Client: My target is a phage tail protein from Snodgrassella: MDIFNRDWIPDRDMGVEDSSDAVKVIQFGGGVVQLIPLRAGSPLKVYSLAFTRKPATIKAIEDFLNQHTGKRFLWEPPLENRQIIVIHSDKSIKKTGFEDVLSVKFTEVAI

The starting design is a 67-residue minibinder: SRDEQDIRVFIFRSQDMIDYLEENGADEEALRKYRRIKRELQKLKAPYTPEQSERVARIIREFEELQ

Where does it sit?

Consultant: Its first helix lies across a site made mostly of loops. The target offers nonpolar surfaces at I9, P78 and F98, among charged residues such as R12, R53, K54 and E99. The structures, and whether a substitution strengthens, weakens or preserves binding, are computed rather than measured.

Client: Does R2→Q/Q5→R improve recognition of the target?

Consultant: No, predicted recognition worsens. Binder R2 originally forms a salt bridge with target D13, while binder Q5 hydrogen-bonds to the backbone of target P10. The mutant cannot be placed reliably, so its contacts are unknown.

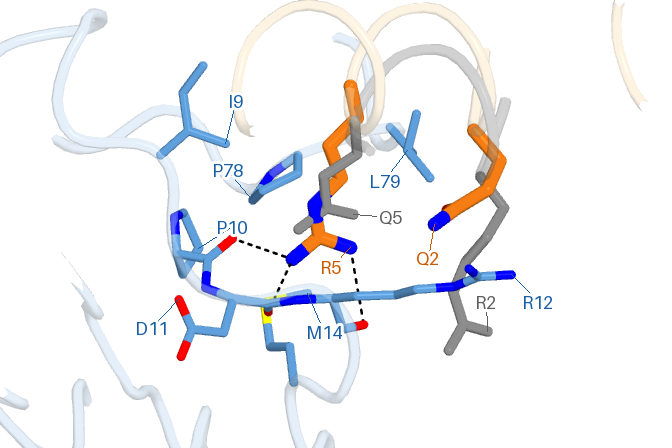
R2→Q/Q5→R near target P10, R12 and P78, with old side chains gray, new ones orange and target residues blue. Only one of the repeated predictions is pictured each time, with dashes for its possible hydrogen bonds; some don't hold up in repeat predictions, and the text doesn't count them.

Client: Would Q5→W bind better or worse than the starting design?

Consultant: Better, by prediction, and it becomes the current lead. Tryptophan keeps glutamine's contacts with target P10 and P78 and also reaches target D11, R12, M14 and L79. The broad ring probably buries enough surface to outweigh the loss of binder R2's salt bridge.

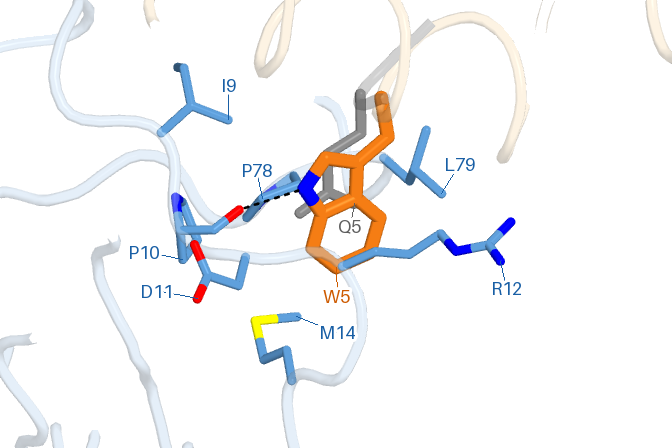
Q5→W among target P10, D11, R12, M14, P78 and L79.

Client: What is your verdict on W5→Q/D6→E: help, hindrance or neither?

Consultant: A predicted hindrance. Binder E6 preserves aspartate's salt bridge with target R12, but glutamine gives up much of the ring's packing. That seems the likelier cost, despite a new hydrogen bond to the backbone of target D11.

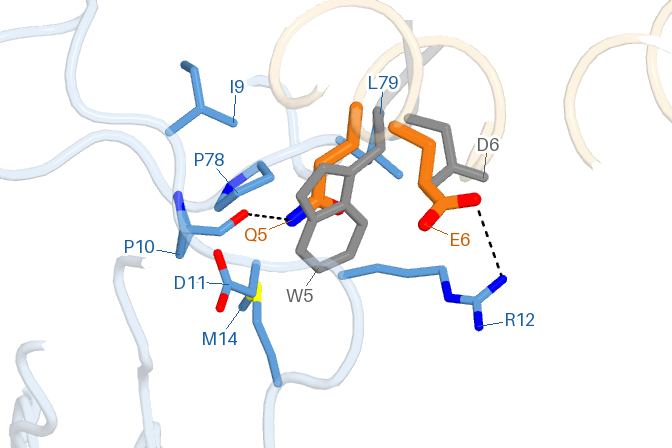
W5→Q/D6→E beside target P10, D11, R12 and P78.

Client: What is the expected effect of M17→Q on binding?

Consultant: None. Both side chains rest against target F98, suggesting that this contact tolerates a polar residue of similar length. The current lead keeps methionine.

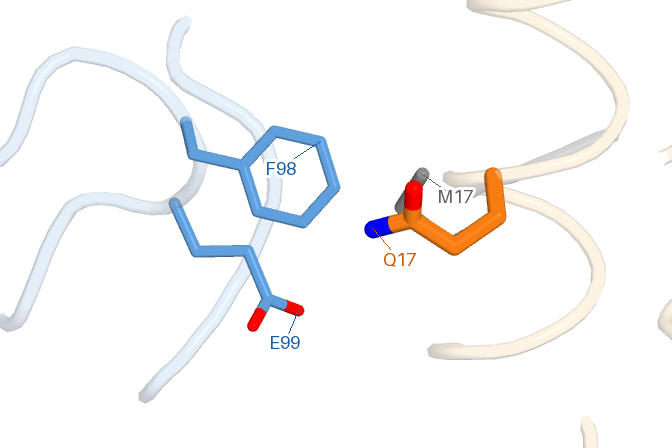
M17→Q beside target F98 and E99.

Client: Does W5→H improve recognition?

Consultant: No, modelled recognition worsens. Histidine retains the hydrogen bond to target P10 and touches target R12, P78 and L79, but loses target D11 and M14. Its smaller, more polar ring probably covers this patch less well.

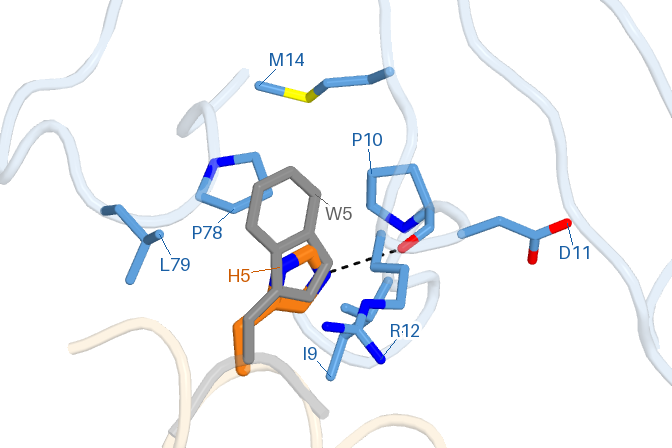
W5→H among target P10, R12, M14, P78 and L79.

Client: Would W5→Q/A57→K bind better or worse than the current lead?

Consultant: Worse, the prediction says. Binder position 57, in the third helix, makes no lasting target contact as either residue. Glutamine at position 5 retreats to target P10 and P78, again pointing to the missing tryptophan.

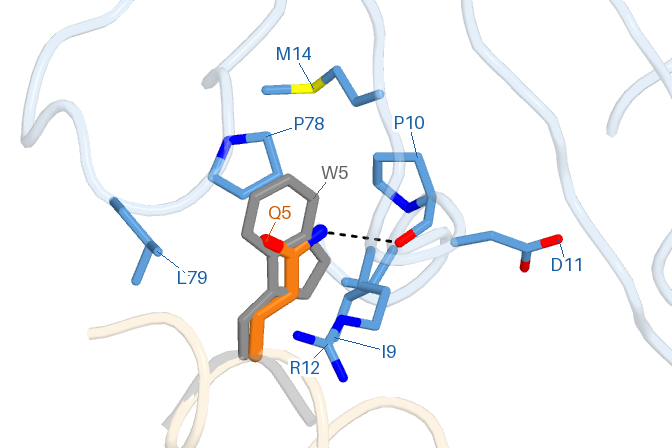
W5→Q near target P10, M14, P78 and L79.

Client: Is R8→E/D16→E a help, a hindrance or neither?

Consultant: A hindrance to computed binding. Binder E8 still touches target I9 but lacks arginine's hydrogen bond to the backbone of target R6. Binder E16 keeps aspartate's links to target R53 and K54 and adds a hydrogen bond to target T57, yet sits near the like charge of target E99. Binder D19 also loses its salt bridge with target K54. Either substitution could be responsible.

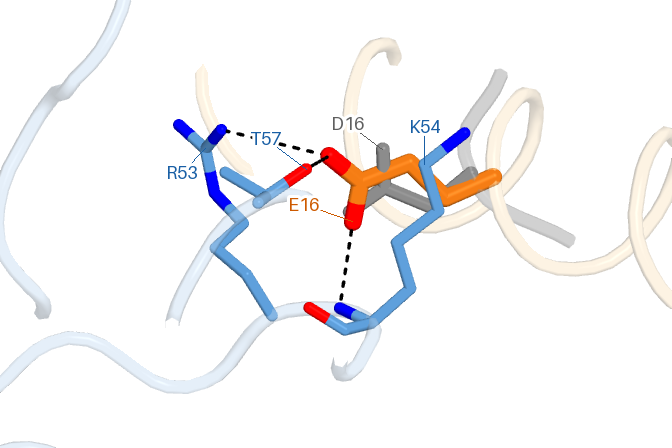
D16→E beside target R53, K54 and T57.

Client: Briefly, what follows from R8→M/R13→A?

Consultant: A steep predicted decline. In the current lead, binder R8 bonds to the backbone of target R6, while binder R13 lies against target T52 and pairs with target E99. Neither replacement side chain can supply those polar interactions, but the mutant has no dependable placement, and the two effects cannot be separated.

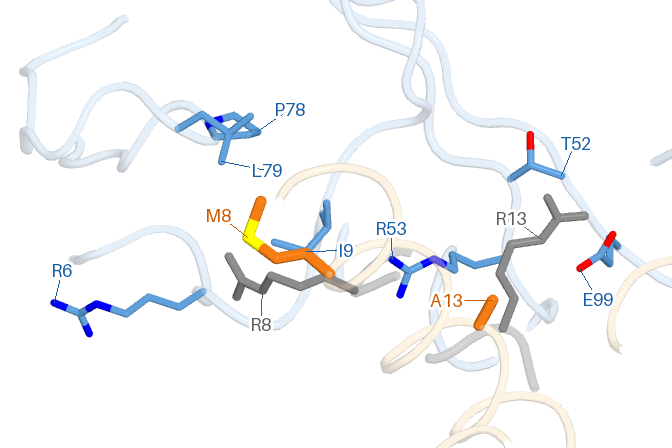
R8→M/R13→A near target R6, I9, T52 and E99.

Client: Does R13→Y/D19→W give better recognition?

Consultant: No, predicted recognition is about the same, so the current lead stays. Binder Y13 trades the salt bridge with target E99 for a hydrogen bond to target D11. Binder W19 trades the salt bridge with target K54 for packing against target K54 and P55. Gains and losses may roughly cancel.

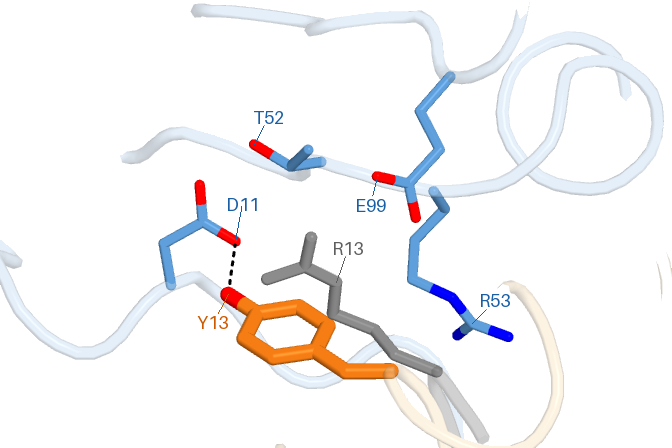
R13→Y among target D11, T52, R53 and E99.

Client: Would R13→Q/D19→W bind better or worse?

Consultant: Worse than the current lead, as modelled. Both salt bridges go again and binder W19 makes the same contacts, but binder Q13 bonds to the backbone of target T52. Only position 13 differs from the previous mutant, so tyrosine appears to replace arginine better than glutamine does, perhaps through its greater size.

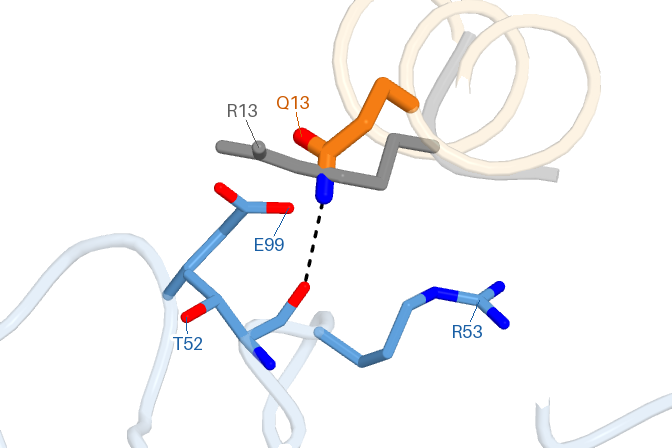
R13→Q beside target T52, R53 and E99.

Client: How do you judge D6→W/D16→W: help, hindrance or neither?

Consultant: A large predicted hindrance. These binder aspartates pair with target R12 and R53, respectively. Bulky neutral rings remove that charge matching and may crowd the interface, though no trustworthy arrangement emerges to show it.

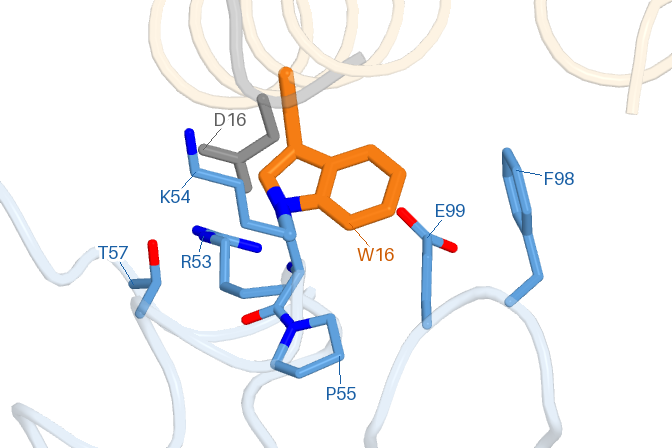
D16→W near target R53, K54, T57 and E99.

Client: A verdict on the computed consequence of S1→F/F63→M?

Consultant: Decline. Binder S1 only grazes target L79, and phenylalanine there finds no stable contact. Binder position 63, in the third helix, has none before or after. The salt bridge to target R12 shifts from binder D6 to D3, and binder R8 loses its hydrogen bond to target R6, so the effect may be indirect.

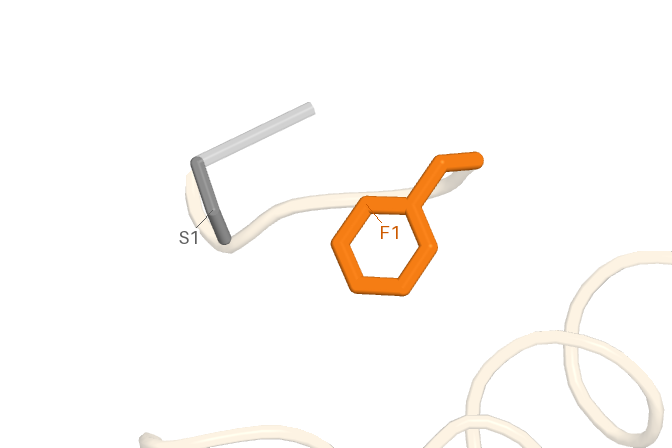
S1→F, with the old binder laid onto the new pose and no target residue close enough to draw.

Client: Is recognition improved by Q67→F?

Consultant: No, it is predicted to worsen. The binder's terminal glutamine touches target F98 and hydrogen-bonds to target E99. Phenylalanine merely leans on that glutamate, and a nonpolar ring is probably a poor partner for its charge.

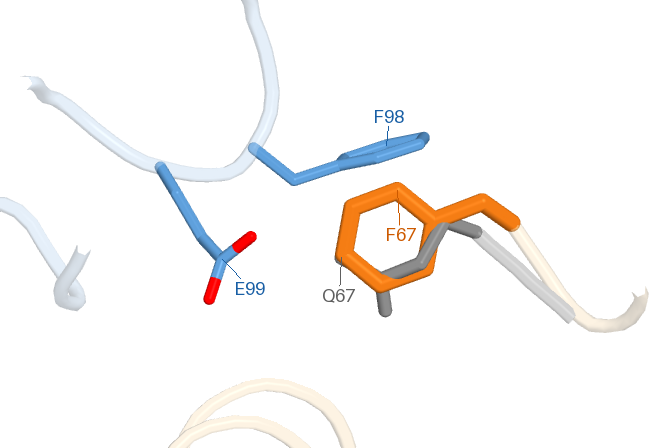
Q67→F beside target F98 and E99.

Client: Would V9→Y/F12→P bind better or worse?

Consultant: Better in the prediction, and this mutant becomes the current lead. Binder V9 touches only target I9, whereas tyrosine also covers target P10 and D11 and hydrogen-bonds to the latter. Binder P12 keeps phenylalanine's contact with target R53 but loses target D7 and I9. Binder R13 also gains contact with target R53 and a hydrogen bond to the backbone of target T52. Tyrosine's reach is a plausible benefit, and proline usually strains a helix, but neither substitution is tested alone.

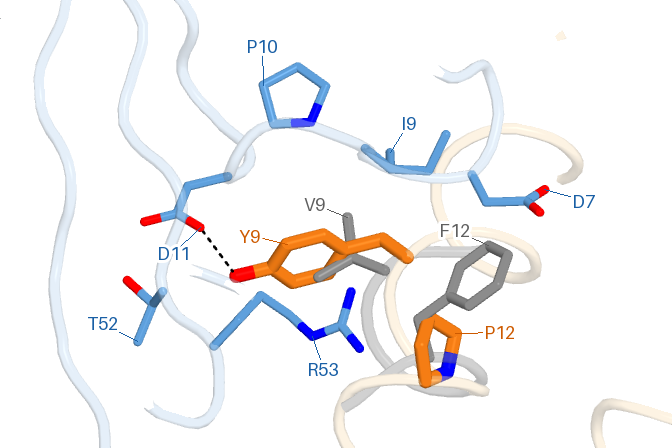
V9→Y/F12→P among target D7, I9, P10, D11 and R53.

Client: And E4→Q/F10→Y: help, hindrance or neither?

Consultant: A predicted help, so both join the current lead. Binder position 4 has no steady target contact either way, and binder Y10 drops phenylalanine's contact with target R12. Binder W5 gains target I9 and E76 while losing target R12, M14 and its hydrogen bond to P10. These contacts do not clearly explain the gain.

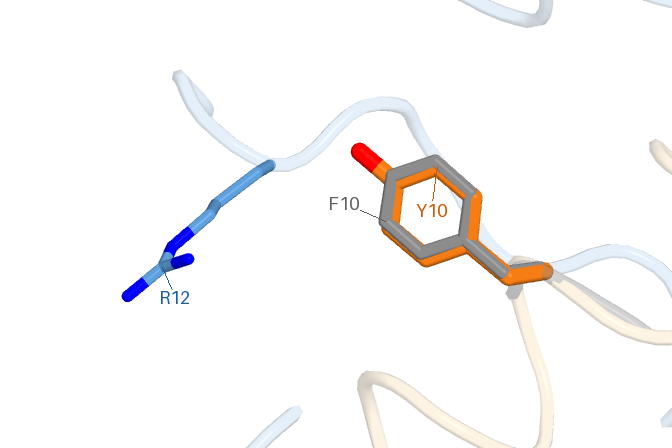
F10→Y near target R12.

Client: In short, what does D16→P/Y20→F do to binding?

Consultant: It brings a large predicted decline. Binder F20 meets target F98 as tyrosine does. Binder P16 still touches target K54 but loses the hydrogen bond to its backbone and the salt bridge with target R53, and binder D19's salt bridge goes too. Proline is the likelier culprit and may also distort the helix, though its effect is not isolated.

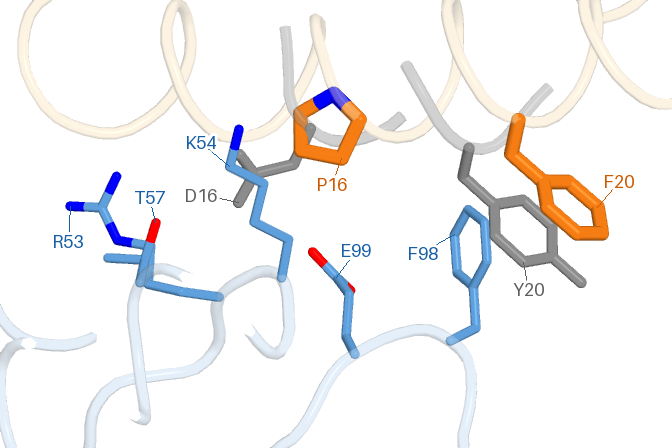
D16→P/Y20→F beside target R53, K54 and F98.

Client: Which design comes out best overall?

Consultant: The one carrying E4→Q/Q5→W/V9→Y/F10→Y/F12→P, predicted to bind far better than the start, with a confidently modelled interface: SRDQWDIRYYIPRSQDMIDYLEENGADEEALRKYRRIKRELQKLKAPYTPEQSERVARIIREFEELQ

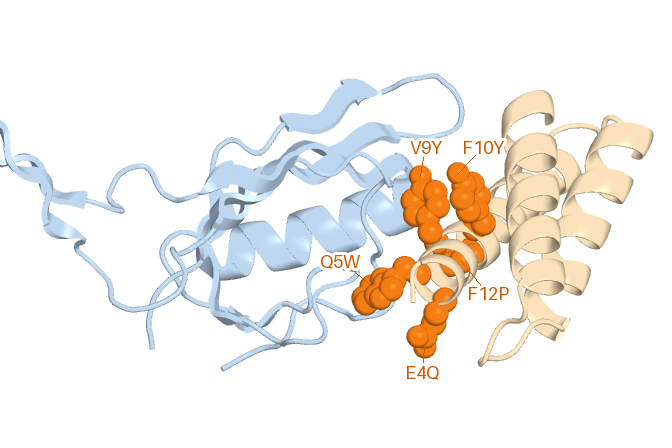
The final complex, with the target pale blue, the binder pale orange and side chains that differ from the start as orange spheres.

Client: What does this target want from a binder?

Consultant: The predictions favor a helix combining aromatic packing with matched charges. The clearest preference is tryptophan at binder position 5, against target P78 and L79, over glutamine or histidine. Tyrosine at 9, spanning target I9 to D11, is favored together with proline at 12, as is the binder pair Q4 and Y10.

They also favor keeping aspartates at binder positions 6, 16 and 19, facing target R12, R53 and K54, and arginines at 8 and 13, facing the target's R6 backbone and E99, although that evidence comes from paired substitutions. Binder Y13 with W19 is a tolerated alternative. Binder M17 and Y20 cover target F98, with glutamine acceptable at 17.

The predictions discourage shrinking binder W5 or putting phenylalanine at 67. The largest losses come with mutants that strip both arginines at 8 and 13, or put tryptophan or proline at 16.